Antibody recognition of V-type ATP synthase subunit F

The site posed a problem of mixed chemistry: on a largely helical surface, phenylalanines and alanines lay among several acidic side chains and a lysine. A binder had to cover the nonpolar patches without stranding the neighbouring charges away from water. The target was V-type ATP synthase subunit F from a Candidatus Woesearchaeota archaeon, possibly a single domain of it, and the binder was an antibody Fv.

Target sequence: MELAVIGREDFCLGFSLAGVRNVFETESPADSLGKVFENAGVGVVVFDESLAEKLDEFEKAKIEASVMPVFVMLSLKEERDDLKRMIKKTLGIEL

Starting design: VH: EVQLLESGGGLVQPGGSLRLSCAASGITFSSKQFMYWVRQAPGKGLEWIGSIFLGSSSRTYYADSAKGRFTISRDNSKNTLYLQMNSLRAEDTAVYYCARGRPNLPFFFALWGQGTLVTVSS VL: DIQMTQSPSSLSASVGDRVTITCQASESIKGNFLAWYQQKPGKAPKLLIYRVSSLESGVPSRFSGSGSGTDFTLTISSLQPEDFATYYCQQDSFSPPSWLTFGGGTKVEIK

Modelled complex:
Amino acid sequence: MELAVIGREDFCLGFSLAGVRNVFETESPADSLGKVFENAGVGVVVFDESLAEKLDEFEKAKIEASVMPVFVMLSLKEERDDLKRMIKKTLGIEL
Amino acid sequence: EVQLLESGGGLVQPGGSLRLSCAASGITFSSKQFMYWVRQAPGKGLEWIGSIFLGSSSRTYYADSAKGRFTISRDNSKNTLYLQMNSLRAEDTAVYYCARGRPNLPFFFALWGQGTLVTVSS
Amino acid sequence: DIQMTQSPSSLSASVGDRVTITCQASESIKGNFLAWYQQKPGKAPKLLIYRVSSLESGVPSRFSGSGSGTDFTLTISSLQPEDFATYYCQQDSFSPPSWLTFGGGTKVEIK
């Protein structure tokens, strides 16, 4: 089970530096959502909360309903330490 | 052991109203689940009518043929989904199915009821 | 809305035949949100294939699904008597407007 990240450039930078391989840097998340759903190896998607307004109501509901992968909505500002904790918890990797 | 059972179908005049029910048994409604209404006119294909997401804030979606006339709602205490149909037309004559996914497969119609017939005729 | 065009609308086949049914989408289907259903007369539809190619539990292995983008295929490798039915594809993609649509159906009849 792998971690994927969808977000704007500065959100994604921290995840790339932490060694996450499935990083989708975008201003327009719809295509990246398709790609993470198509990847059966992805179990967790960290989603940049600042992009939520770019999603329609149906896309938001699909994210909310998804169990595999499960989506975790984070903001850049609040979650830098949570990023390290989540990577450790999800992937078992000490950073 | 999980079943969906539609009821409330029947004969109604054009312009009339009818409320269909879909009772779920063997499960309770999941807060992370879509449920669906799909209809099939006699001798015709399947037509999606609408969806409801059963999250903390219910969200509903309707096909153009249903918008403004049909309303999907739920009663979690009765484990029941409803389809309120108003301003019915002859074109609404169909078997109406409710459907849902499994908890681990919420986006695909893994479970269907047996259907209830609605006939709209003078 | 994404329109799904099924081909053929009907076909006649014999037991043991290989049967191929196609769906073409008006736009690319993202996320592998494509399914196939079987419906017998007087019965509700039954899910056969989900996520383009995954077999639903209890569905015989003679059924398979394939495709990507706009073009998708359901194959029955060796038609059995219980497979005479109508088959529907269905999509639920993220493209605006992100709504569900069914193909028009393919009726498989005894030759």

Structures, and whether each change strengthened, weakened or preserved binding, came from computation and were not measured. Numbering runs sequentially along each chain, without an antibody scheme. Binder residues are marked heavy or light, and all others belong to the target. Each mutant was made from the running best, initially the starting design, and compared with it.

1. Under heavy K32P and light F33Y, predicted affinity went down sharply. Heavy K32, in CDR-H1, had only grazed target E64 and A65, while light F33, in CDR-L1, had rested against target F37. The mutant could not be placed reliably on the target. Proline may have distorted its loop, or the tyrosine hydroxyl may have suited a nonpolar contact poorly, but the two effects could not be separated.

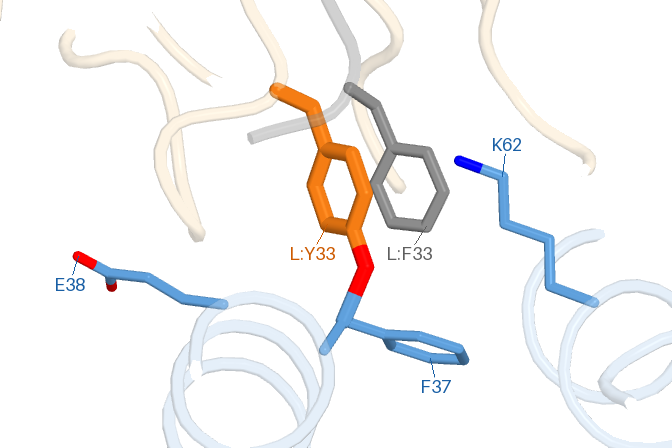
Light F33Y near target F37, E38 and K62, with the old side chain gray, the new one orange and target residues blue. The close-ups each come from a single predicted structure, whose polar contacts are dashed; the discussion ignores those that don't recur across predictions.

2. Given heavy F53K and light G31H, the binder was predicted to bind far worse. Heavy F53, in CDR-H2, had covered target A61, E64 and A65, and the backbone of light G31, in CDR-L1, had hydrogen-bonded to target E38. No dependable complex emerged. Lysine offered no flat face for the alanines, and histidine added bulk at a close backbone approach, so either could have been responsible.

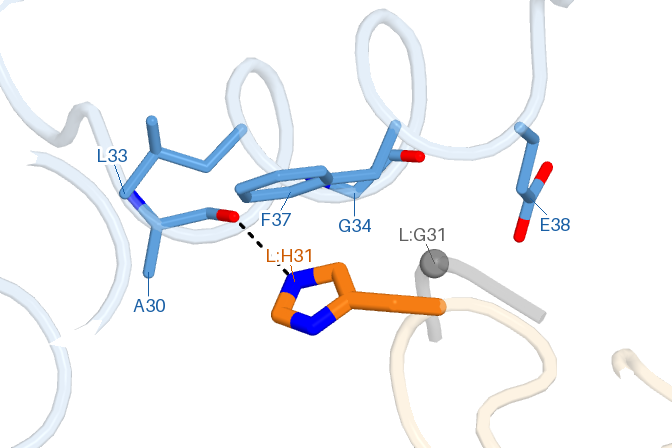
Light G31H beside target G34, F37 and E38.

3. Carrying heavy F34V and light F33L, the binder formed a much weaker modelled interaction than the running best. Heavy F34, in CDR-H1, had spanned target F58, A61, K62 and A65, a reach that valine was unlikely to match. Light F33 also lost the ring that had met target F37. The binding position became uncertain, and neither change could be blamed individually.

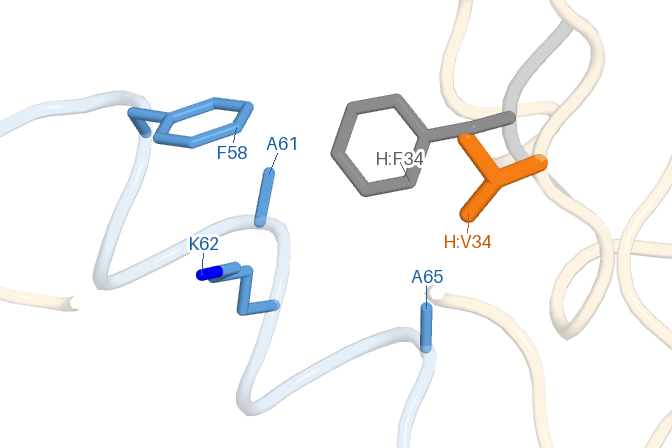
Heavy F34V with target F58, A61, K62 and A65.

4. When light F33L was made alone, predicted recognition deteriorated severely. Again there was no trustworthy placement, so this change was damaging enough without heavy F34V. Leucine remained hydrophobic, which suggested that the contact with target F37 depended on the size or flatness of an aromatic ring.

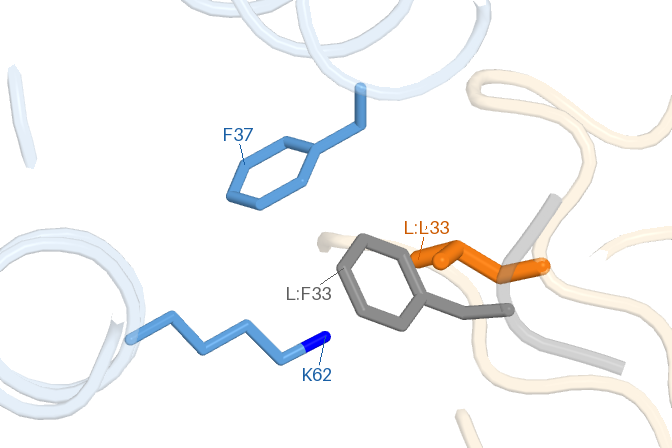
Light F33L with target F37 and K62.

5. Under light N32R, computed affinity fell steeply. Light N32, in CDR-L1, had lain against target E38, and arginine did the same without forming a salt bridge. Elsewhere, heavy F107 lost touch with target S66. These small differences did not explain so large a drop, but a nearby acid was evidently no guarantee that a positive charge would help.

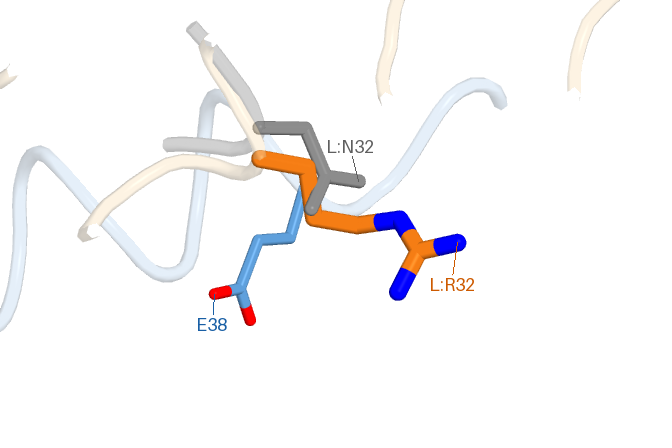
Light N32R next to target E38.

6. With heavy F34Y and light P96G, the binder was expected to bind far worse. Heavy F34 had sat over target F58, A61, K62 and A65, whereas light P96, in CDR-L3, had only brushed target D56. The mutant's position on the target was unresolved. A hydroxyl may have crowded the helix, or glycine may have loosened the loop; the pairing left both possibilities open.

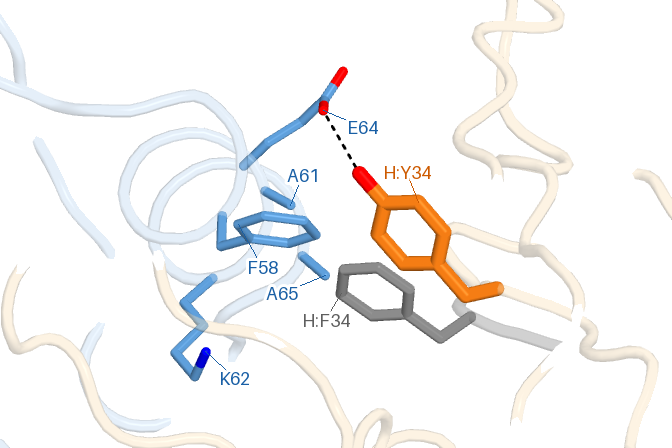
Heavy F34Y among target F58, A61, K62, E64 and A65.

7. Carrying light N32D, the binder formed a far weaker predicted interaction than the running best. Asparagine's contact with target E38 gave way to a complex too uncertain to interpret. Aspartate has nearly the same shape, so repulsion between the acids was a plausible cause. Since arginine had also fared badly, the position appeared to favor a modest, neutral side chain.

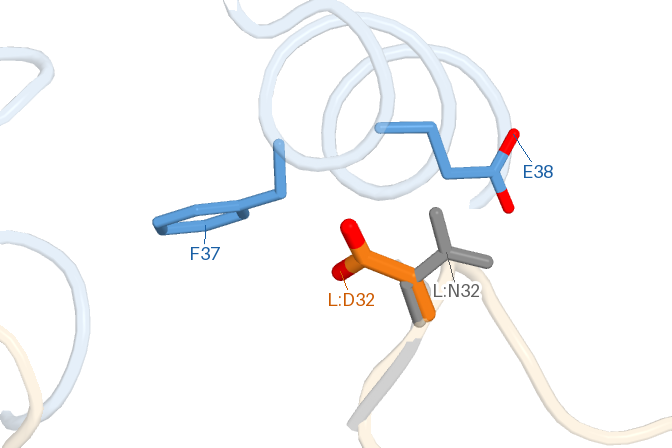
Light N32D near target F37 and E38, with the mutant overlaid on the earlier design's pose.

8. Once light G31P and light F94D were made, modelled recognition deteriorated greatly. Light G31 had offered its backbone to target E38, and light F94, in CDR-L3, had pressed against target F37, E59 and K62. No credible arrangement was found. Proline lacks a backbone NH, and aspartate brought charge to a partly nonpolar patch beside a glutamate, so both were reasonable suspects.

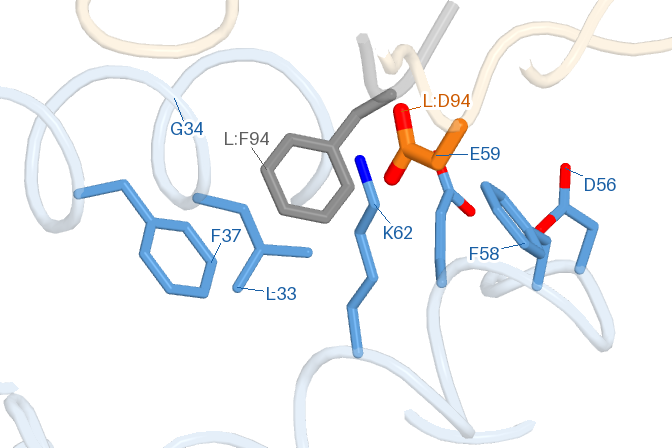
Light F94D near target F37, E59 and K62, with the mutant overlaid on the earlier design's pose.

9. Under heavy F53R, predicted affinity went down. Arginine gave up the ring's contacts with target A61 and A65, touched target E57 and took over the salt bridge to target E64 from heavy R59. Heavy F107 lost target A65 and S66, although heavy P106 reached A65 and heavy R59 and Y61 made new contacts with E57. The new ion pair apparently could not repay the loss of aromatic cover over the alanines.

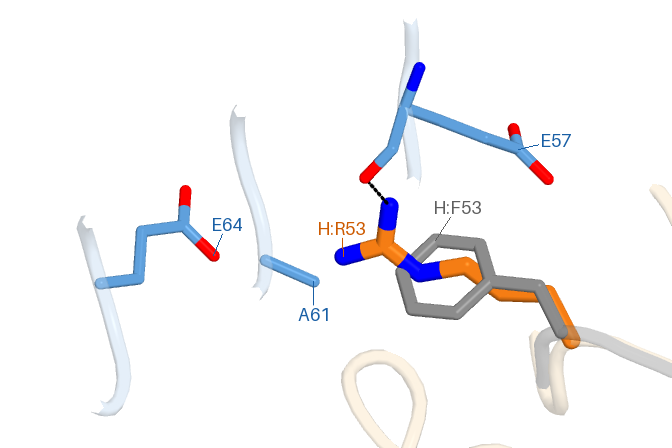
Heavy F53R with target E57, A61 and E64, the old binder superimposed on the new pose.

10. Given heavy R59V, the binder was predicted to bind better. This CDR-H2 position exchanged a salt bridge with target E64 for close contact with target E57. Heavy K32 settled against E64 and heavy P106 against target A65, while heavy Y61 stopped leaning on E57 and light D92 lost its backbone hydrogen bond to target K62. Exposed salt bridges often contribute little, and a compact side chain may have allowed better seating. Heavy R59V was carried forward into a new running best.

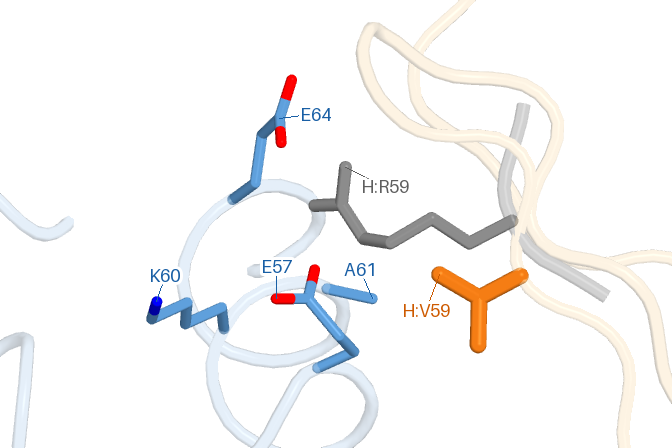
Heavy R59V near target E57, K60, A61 and E64.

11. Carrying light D92N, the binder roughly matched the running best in computed strength. In CDR-L3, the salt bridge to target K62 became a hydrogen bond to the same lysine. A polar partner therefore seemed sufficient, with or without a charge. Light D92 was retained.

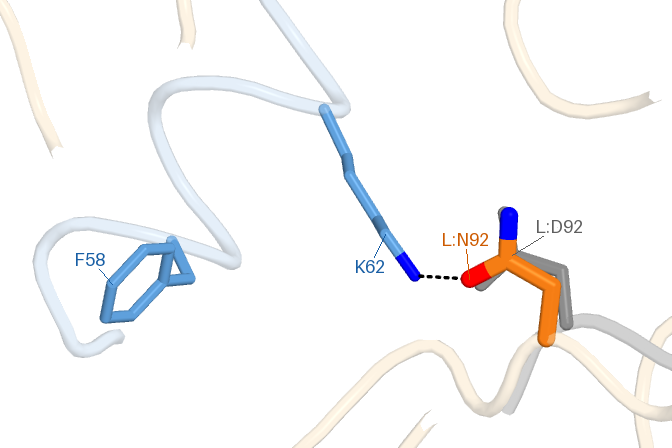
Light D92N with target F58 and K62.

12. When light N32G and light S93K were made, predicted recognition deteriorated. Glycine only skimmed target E38, where asparagine had made firm contact. Light S93, in CDR-L3, had been marginally near target F58 and K62, and lysine merely grazed F58. Heavy P106 also left target A65, and light R51 lost a hydrogen bond to the backbone of target M68. The result fitted a preference for light N32, although the added lysine could have contributed.

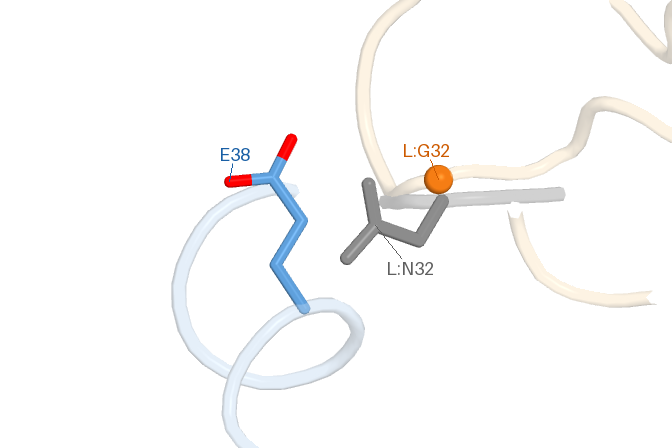
Light N32G beside target E38.

13. Under heavy S57E, expected affinity held about steady. Neither serine nor glutamate at this CDR-H2 position made lasting contact with the target, so the new charge probably stayed in water. Heavy P106 lost its contact with target A65 at no evident cost. The change was not kept.

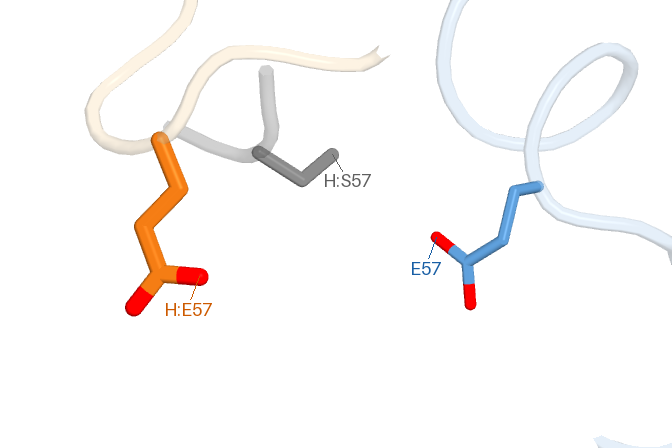
Heavy S57E shown with target E57.

14. With light R51W and light F94L, the binder was predicted to bind better. Light R51, in CDR-L2, had hydrogen-bonded to the backbone of target F37 and M68, whereas tryptophan found no consistent partner. Light F94 had touched target L33, F37, E59 and K62; leucine kept F37 and K62, and light F33 now reached K62 too. The smaller residue may have let its neighbours settle, but the contacts did not clearly explain the gain, and neither change was tested alone. Both joined heavy R59V in the running best.

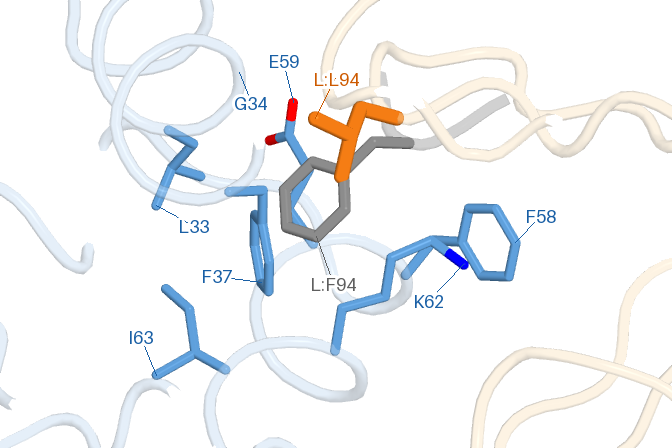
Light F94L among target L33, F37, E59 and K62.

15. Carrying heavy F107S, the binder formed a much weaker modelled interaction than the running best. This CDR-H3 phenylalanine had stretched across target F37, K62, A65 and S66, and with serine no convincing complex remained. A small polar side chain presumably left that surface uncovered, pointing to the ring as a principal anchor.

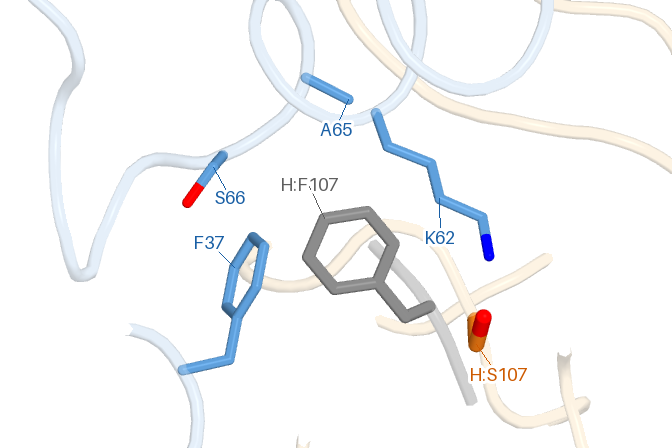
Heavy F107S with target F37, K62, A65 and S66.

16. When heavy V59I was made, predicted recognition continued essentially unaltered. Isoleucine lay against target E57 just as valine had. Either branched hydrophobic residue seemed adequate, and valine stayed.

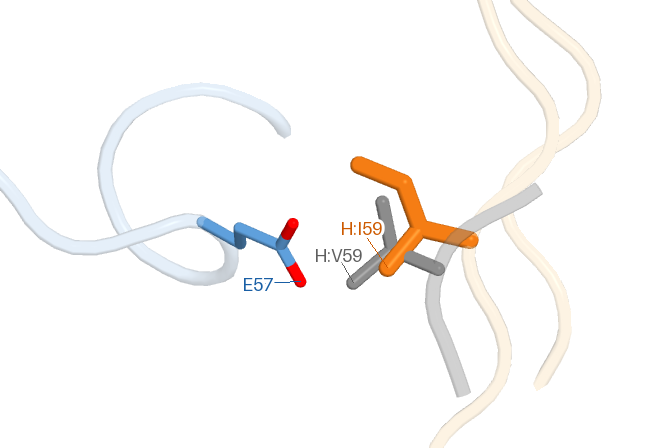
Heavy V59I next to target E57.

17. Under heavy P106Y and light L94V, computed affinity dropped sharply. Heavy P106, in CDR-H3, had touched target A65, and light L94 had met target F37 and K62. The mutant had no well-defined binding position. Tyrosine may have crowded or reshaped the loop, or valine may have been too short, but their shares were unknown.

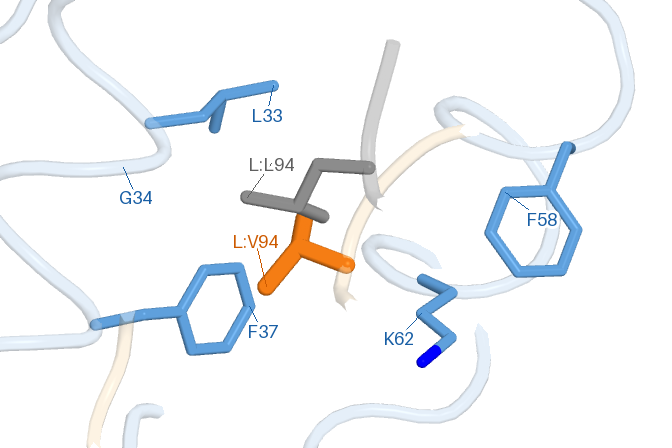
Light L94V near target L33, F37, F58 and K62.

18. Given light S98L, the binder was expected to bind about as before. In the running best, this CDR-L3 serine had no persistent target contact, whereas leucine reached target F58. An additional hydrophobic contact thus brought no clear benefit, and the change was not adopted.

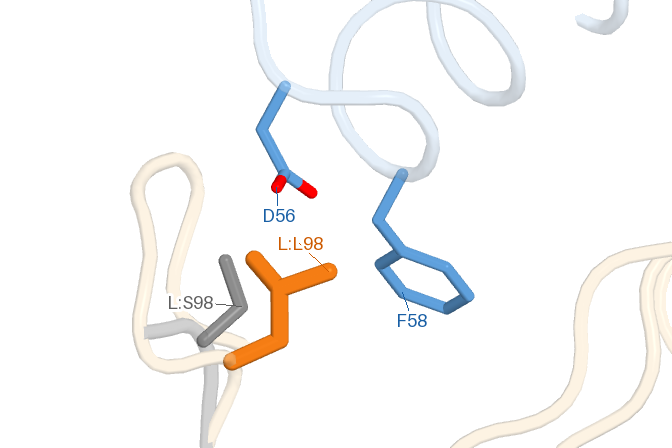
Light S98L with target D56 and F58.

The best design overall was mutant 14, carrying heavy R59V, light R51W and light F94L. It was predicted to bind better than the start, with moderate confidence in its modelled interface.

Final design: VH: EVQLLESGGGLVQPGGSLRLSCAASGITFSSKQFMYWVRQAPGKGLEWIGSIFLGSSSVTYYADSAKGRFTISRDNSKNTLYLQMNSLRAEDTAVYYCARGRPNLPFFFALWGQGTLVTVSS VL: DIQMTQSPSSLSASVGDRVTITCQASESIKGNFLAWYQQKPGKAPKLLIYWVSSLESGVPSRFSGSGSGTDFTLTISSLQPEDFATYYCQQDSLSPPSWLTFGGGTKVEIK

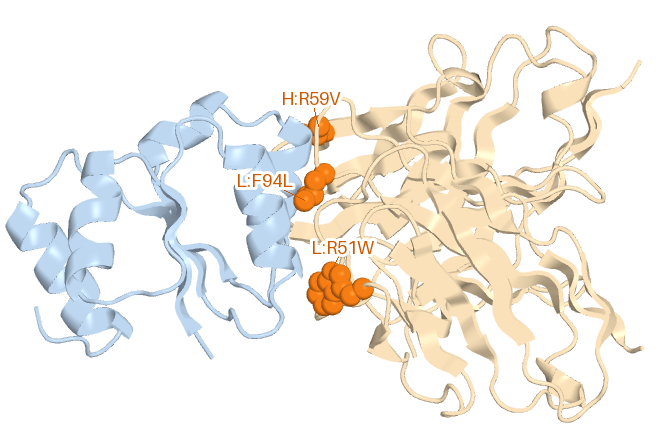
The whole final complex, with the target pale blue, the binder pale orange and side chains that differ from the start as orange spheres.

The predictions favored aromatic cover over target F37, A61, A65 and the neighbouring K62. Single changes supported phenylalanine at heavy 107, heavy 53 and light 33. Heavy F34 lay on the same surface, although it was only ever changed alongside another residue. Valine or isoleucine suited heavy 59, against target E57, and leucine at light 94 was favored in combination with light W51.

Among the polar contacts, the predictions favored neutral asparagine at light 32 beside target E38, and accepted aspartate or asparagine at light 92 for target K62. The backbone hydrogen bond from light G31 to E38 and the salt bridge from light K30 to target D31 persisted, though neither was tested in isolation. The changes to avoid were replacing the central rings with smaller or charged side chains, putting either charge at light 32, and adding arginine merely because a target acid lay nearby.